# Side-chain replacements in a minibinder against a DUF72 protein

The target is a DUF72 domain-containing protein from Bacteroidota.

Target sequence: MDFGKLSKFDVGRVDFTLLQDNTFNLEVLDGTQKTKPKVWIGCPIWANKEWNGKIYPFTAKNQDYLSLYAKQFNTIELNVTHYQIPNEETIQRWVTETGNDFLFCPKFPQVISHDKQLQNAQELSQLFCNSILSLGDRLGSSFLQLAPQFGPRQLPILEKYIQTIPQQLKFSVEFRNEDWFKNPTIWQNTLQMLKSYQVGTVITDVAGRRDVCHQSLSTTTAMIRWVGNEHPSDYKRIDEWVQRIKQWLDTGLEELYIFVHICENTIAPEMANYWIQELNLHCNLAINPPKFLPKIEQMSLF

Starting binder: MTDDEIDEMADIFYSVQSLAGDYDADDLFKIAKRGLIHKGYDRFSEDELRELFDRFLAPELTRRELKRKLREIYDNF

Nothing here is measured: every structure and every outcome is a computed prediction.

## Helix 1 and the loop around position 59

The first mutant makes two replacements in binder helix 1, E to Q at position 8 and S to A at position 18, and is a far better predicted binder than the start. Binder E8 lies against target D2, putting two negative charges together, whereas the neutral Q8 only grazes it. Binder A18 rests on target W46 and V80 as the serine does, keeping a backbone hydrogen bond to W94 but losing the one to R93. Relief of charge repulsion is a plausible explanation, though this pair alone cannot establish it. Both replacements carry forward into the incumbent, the best design so far.

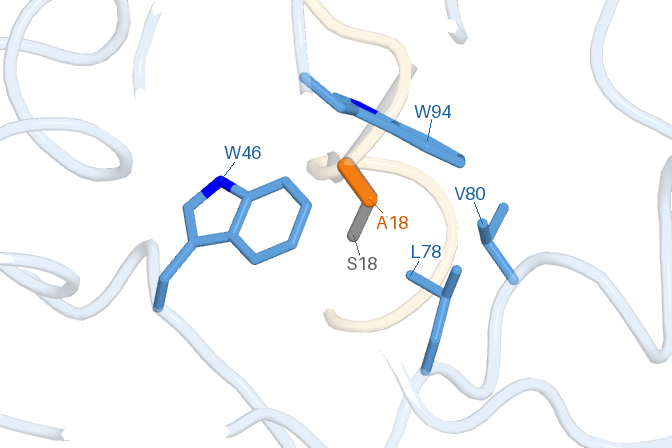
S to A at position 18 beside target W46, L78, V80 and W94, with the old side chain gray, the new one orange and target residues blue. Each close-up shows one of several predicted models, with close polar atoms joined by dashes; some don't hold up in repeat predictions, and the text doesn't count them.

Changing L to F at position 19, E to Q at position 60 and T to S at position 62 gives a poorer predicted binder, so the incumbent stays. Binder L19 sits on target V80, Q84 and W94, and phenylalanine also reaches P86 and T90. In the binder loop, position 60 hardly meets target K49 either way, while S62 loses the threonine's packing on target E50. Either the bulky ring or the missing methyl could be responsible.

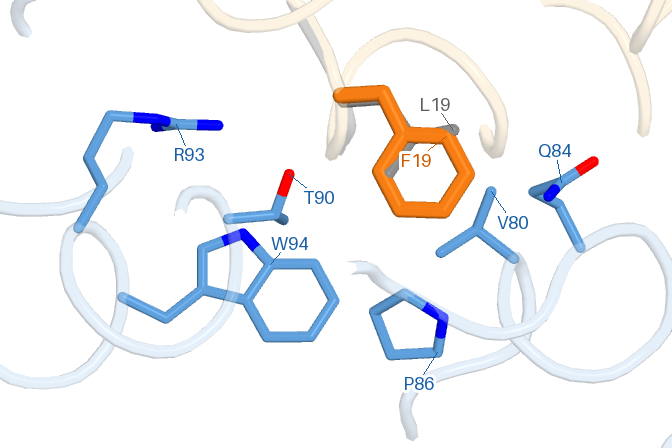
L to F at position 19, among target V80, Q84, P86, T90, R93 and W94.

A lone reversion, A to S at position 18, leaves predicted binding about the same. Serine covers the same target residues, W46 and V80, and regains the backbone bond to R93. Either small residue evidently fits, which points to position 8 as the source of the earlier gain. The incumbent keeps A18.

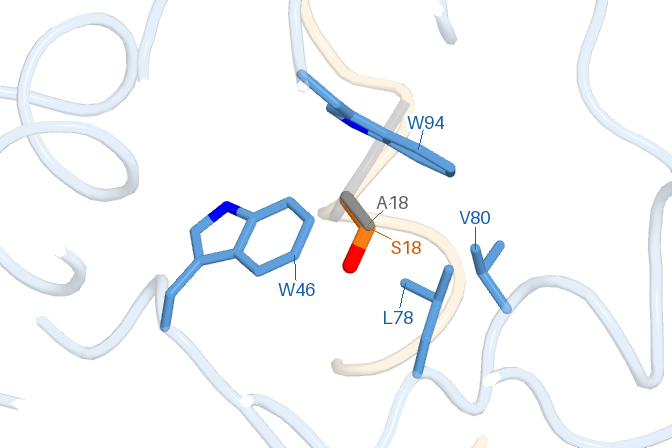
A to S at position 18, with target W46, L78, V80 and W94.

With D to Q at position 4, A to R at position 18 and P to K at position 59, the mutant is a far poorer predicted binder and is dropped. In the incumbent, D4 touches target D2 and K5, A18 sits against target W46 and V80, and P59 leans on target K49. The mutant cannot be placed reliably, so it offers no new contacts to compare. A long, charged arginine probably fits badly where the backbone comes so close to the target, but that replacement is not isolated.

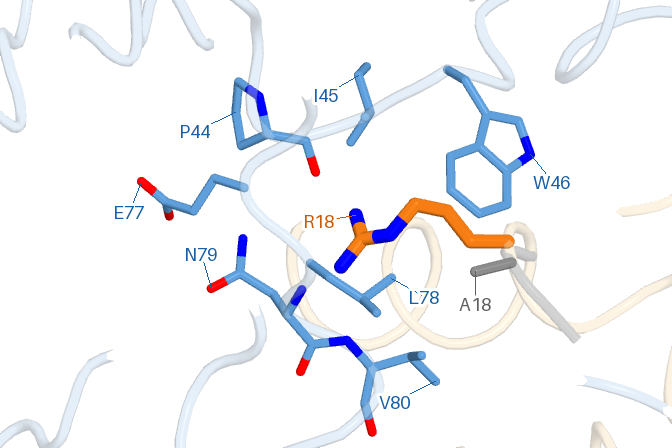
A to R at position 18, with the mutant laid onto the incumbent's pose near target P44, I45, W46, E77, L78, N79 and V80.

Next comes P to G at position 59 alone, which makes a better predicted binder. The proline's packing on target K49 gives way to a backbone hydrogen bond with that residue. Elsewhere, binder D4 gains a bond to the backbone of target G4, and binder I31 settles on target Y83. Glycine allows backbone angles that proline forbids, which may let the loop seat more comfortably. G59 joins the incumbent.

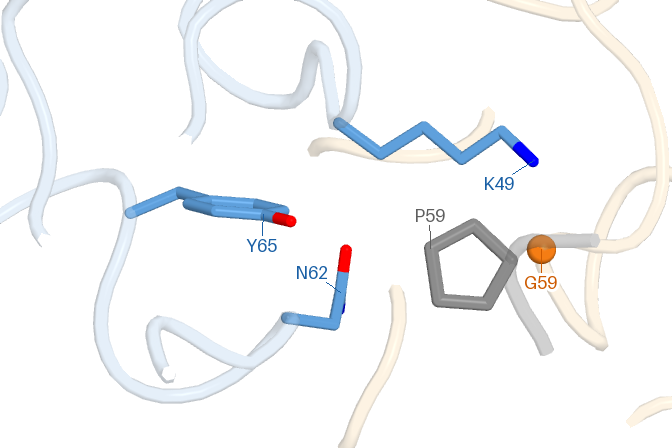
P to G at position 59, near target K49, N62 and Y65.

The mutant with D to N at position 3 is neither a better nor a poorer predicted binder to any clear degree. Binder D3 merely brushes target S7, and asparagine finds no lasting partner. Binder Q8 also loses its bond to the backbone of target M1, at no evident cost. Position 3 seems too peripheral for its charge to matter, and it stays aspartate.

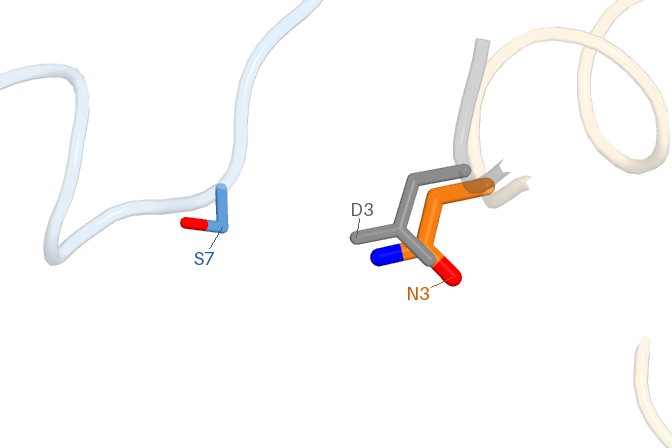
D to N at position 3, beside target S7.

## Helix 2, the loop before it and the charged edge

Two conservative replacements in helix 2, I to M at position 31 and R to K at position 34, produce a far poorer predicted binder. Binder I31 lies on target Y83 and Q84, while binder R34 hydrogen-bonds to Q84 and the Y83 backbone. Neither new residue holds a stable contact, and the whole binder shifts. Lysine preserves the charge but lacks arginine's spread of hydrogen-bond donors, and methionine is floppier than branched isoleucine, so this patch probably depends on exact shape. Neither is kept.

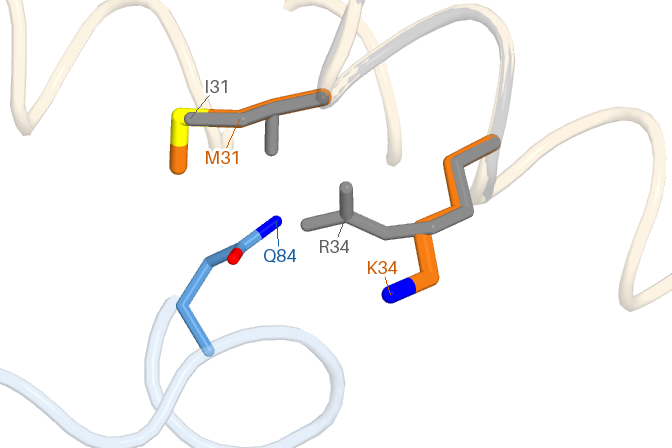
I to M at position 31 and R to K at position 34 near target Q84, with the old binder laid onto the new pose.

Combining D to E at position 4, L to I at position 19 and R to D at position 63 yields a poorer predicted binder, leaving the incumbent in place. Binder I19 keeps the leucine's partners. Binder E4 bonds to the backbone of target K5 instead of F3 and G4. In helix 4, R63 packs against target C263 and bonds to its backbone, and aspartate gives that up while bringing a negative charge near target E264. That may outweigh removing the arginine's positive charge from beside target K5.

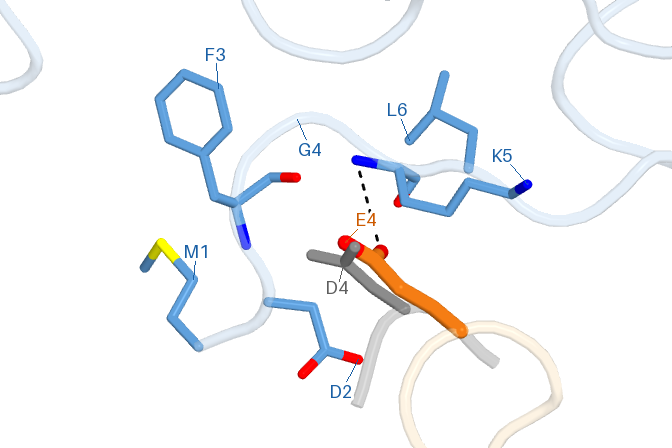
D to E at position 4, alongside target M1, D2, F3, G4, K5 and L6.

The mutant carrying D to Y at position 22, Y to L at position 23 and R to I at position 63 is also a poorer predicted binder and is set aside. Binder D22 forms a salt bridge with target R93 and a hydrogen bond with T90. Tyrosine loses both, although it packs there and bonds to target E97. Binder L23 gives up the tyrosine's bonds to target N87, and binder I63 touches target E264 without the arginine's bonds to E50 and C263. The added packing appears not to repay the lost polar interactions.

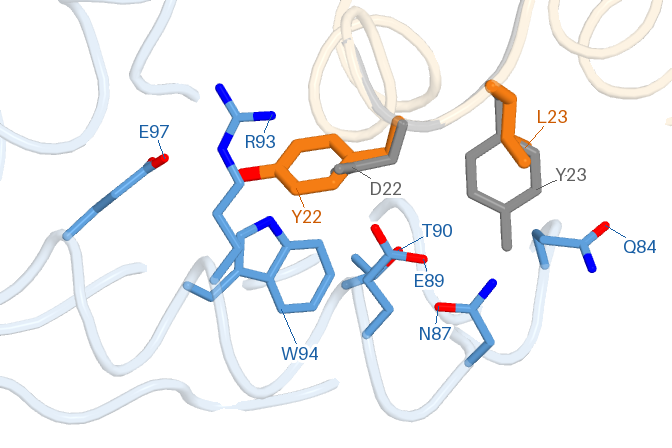
D to Y at position 22 and Y to L at position 23, with target Q84, N87, E89, T90, R93, W94 and E97.

Three replacements, Q to D at position 8, A to M at position 20 and K to A at position 39, together give a better predicted binder and become part of the incumbent. Binder A20 scarcely reaches the target, whereas M20 packs against target N62 and makes a backbone bond to R93. Binder D8 loses the glutamine's bond to target M1, and binder A39 loses the lysine's packing on target Y83. New hydrogen bonds link binder Q17 to target A47 and binder G35 to target Q110.

Methionine's reach is an attractive explanation, but the credit belongs to the set. Position 8 is acidic again, yet the shorter aspartate stays clear of target D2 in this model, so the earlier problem may be where the charge sits.

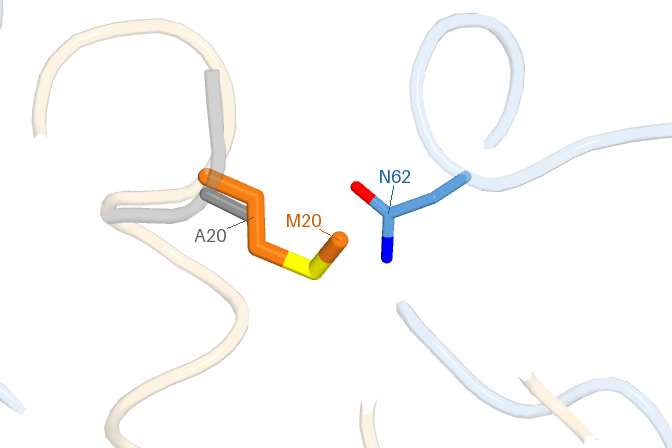
A to M at position 20, next to target N62.

## The middle of helix 1 and its surroundings

Introducing I to F at position 12 and Y to E at position 41 makes a far poorer predicted binder, and neither carries forward. Both residues at binder position 12 lie on target Y83, and position 41 loses only a faint touch with target M1. These direct contacts do not explain so large a drop. Helix 1 may be nudged out of place, since binder D7 and D8 approach the like charges of target E264 and D2, and binder D4 loses its bonds to target F3 and G4.

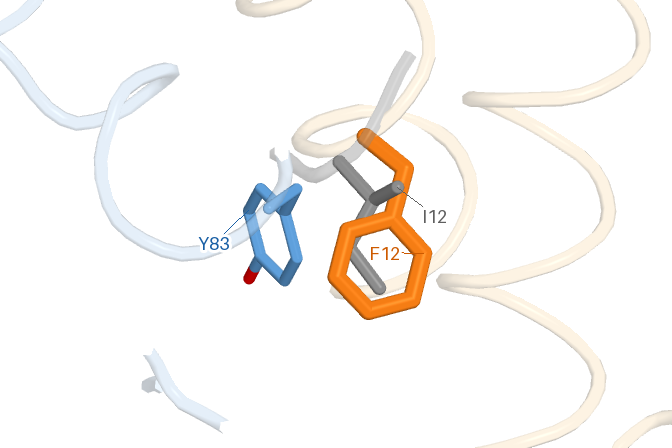
I to F at position 12, against target Y83.

On its own, S to W at position 15 results in a poorer predicted binder. Tryptophan keeps the serine's contacts with target N79, V80 and Y83 and adds a bond to the P44 backbone. However, binder D4 lets go of target F3, and binder D7 nears target E264. The large ring seems to win a local contact by disturbing the start of the helix, and the incumbent retains S15.

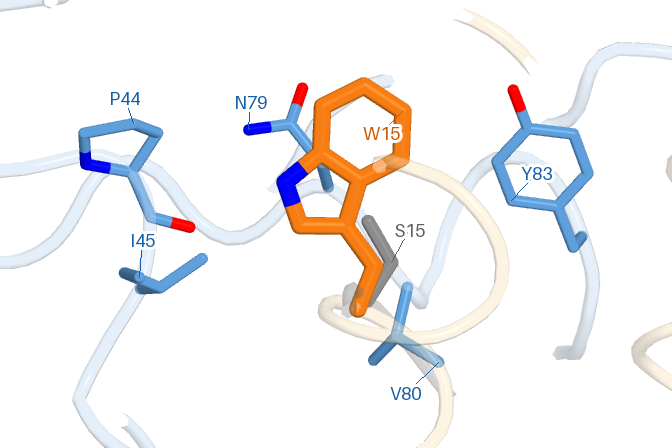
S to W at position 15, with target P44, I45, N79, V80 and Y83.

Pairing Y to K at position 14 with Q to D at position 17 gives a far poorer predicted binder, which is discarded. Binder K14 still touches target I45 and gains a bond to the A47 backbone, while binder D17 still touches A47 but loses the glutamine's bond to it. Lysine is probably a weak substitute for an aromatic ring against isoleucine, and a charged aspartate cannot donate a hydrogen bond as an amide does. Both new charges may also be costly to strip of water.

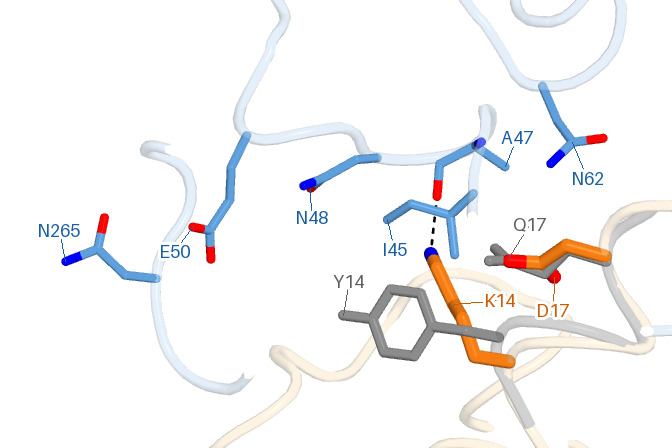
Y to K at position 14 and Q to D at position 17, among target I45, A47, N48, E50, N62 and N265.

With Y to T at position 41 and R to S at position 63, the design is a poorer predicted binder than the incumbent, which stands. Binder T41 loses a marginal contact with target M1. Binder S63 keeps the backbone bond to target E50 but no longer reaches C263 or E264. Aspartate, isoleucine and serine here all appear in poorer mutants, suggesting that arginine's length and donors matter, though none is tested alone.

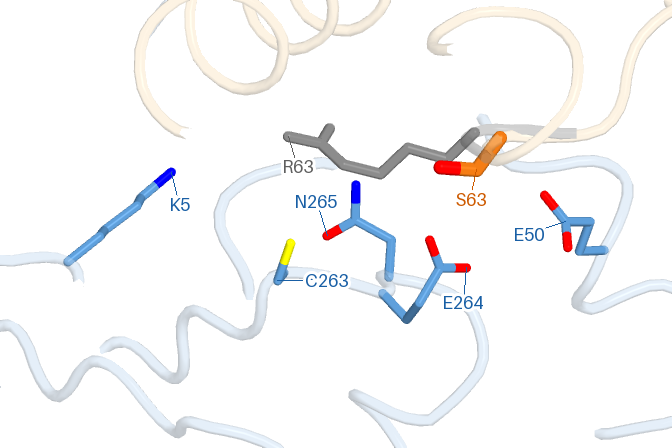
R to S at position 63, near target K5, E50, C263, E264 and N265.

Changing L to W at position 19 and H to Y at position 38 makes for a far poorer predicted binder, and both are left behind. In the incumbent, L19 fits against target V80 and Q84, while H38 lies on target Q110 and D115 and hydrogen-bonds to the latter. No dependable bound arrangement emerges for the mutant, so crowding by either larger ring is only a guess.

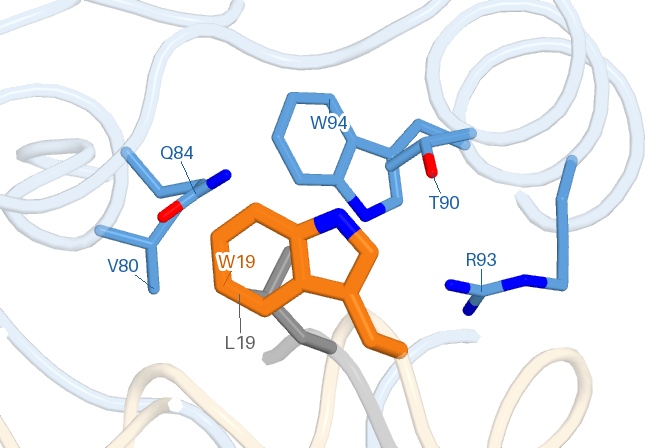
L to W at position 19, with target V80, Q84, T90, R93 and W94.

The pair M to T at position 20 and G to S at position 35 gives a poorer predicted binder and is not adopted. Binder T20 trades packing on target N62 for a hydrogen bond, keeping the backbone bond to R93. Binder S35 loses the glycine's backbone bond to target Q110 and touches target Y83, which binder I31 no longer does. Even a small side chain may alter how helix 2 sits, although losing the methionine could matter as much.

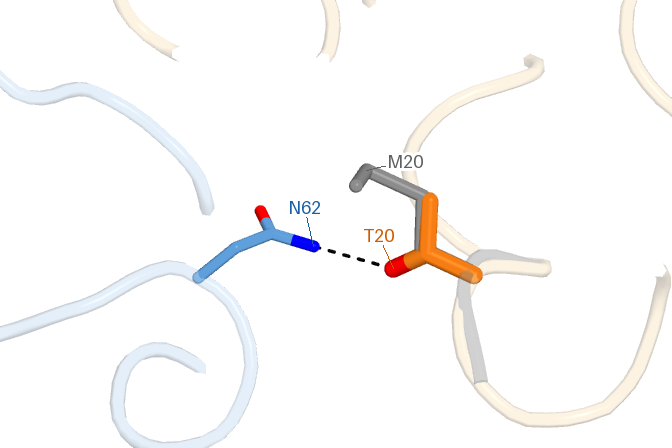
M to T at position 20, beside target N62.

A mutant with S to M at position 15 and Q to F at position 17 is a far poorer predicted binder, so the incumbent is unchanged. Binder M15 meets the same target residues as serine, N79, V80 and Y83. Binder F17 reaches target N62 but cannot bond to the A47 backbone. Binder D4 again loses its bonds to target F3 and G4, and binder D7 and D8 approach target acids. As with tryptophan at position 15, added bulk seems to unsettle helix 1.

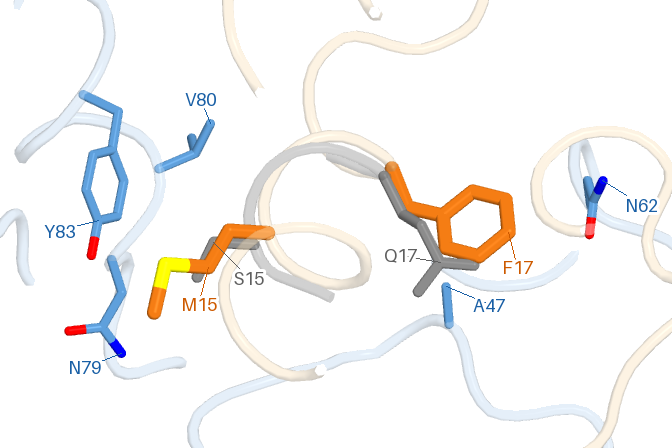
S to M at position 15 and Q to F at position 17, with target A47, N62, N79, V80 and Y83.

## The whole interface

The best design overall is a far better predicted binder than the start, with a confidently modelled interface. Its net replacements are E to D at position 8, S to A at position 18, A to M at position 20, K to A at position 39 and P to G at position 59.

Final binder: MTDDEIDDMADIFYSVQALMGDYDADDLFKIAKRGLIHAGYDRFSEDELRELFDRFLAGELTRRELKRKLREIYDNF

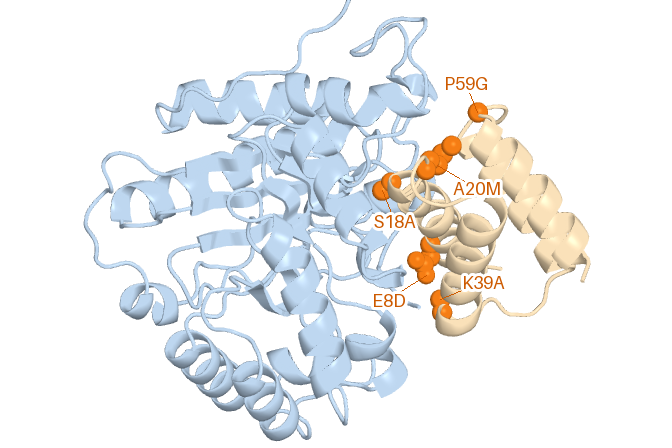
The final complex, with the target pale blue, the binder pale orange and the side chains that differ from the start as orange spheres.

The predictions favor a helix 1 that lies close against target W46, V80 and Y83. That means small residues at binder positions 15 and 18, medium aliphatic ones at 12 and 19, tyrosine at 14 over target I45 and glutamine at 17 for the target A47 backbone. In the following loop, they favor M20 on target N62, D22 paired with target R93 and Y23 bonded to target N87.

On helix 2, the preferred set is I31 and R34 for target Y83 and Q84, G35 beside target Q110 and H38 for target D115. Further along, the models favor glycine at 59 next to target K49, and they retain the long basic residues R63 and K67 near target E264. Many of these preferences rest on grouped replacements, and K67 is never varied, so the evidence is cleanest at positions 15, 18 and 59.

The predictions disfavor extra bulk along the contact face of helix 1, trading established hydrogen bonds for packing, and bringing further acids up to target D2 or E264. They also tend to favor keeping binder D4 bonded to the target's N-terminal backbone, a contact that often frays when a replacement elsewhere looks harmless locally.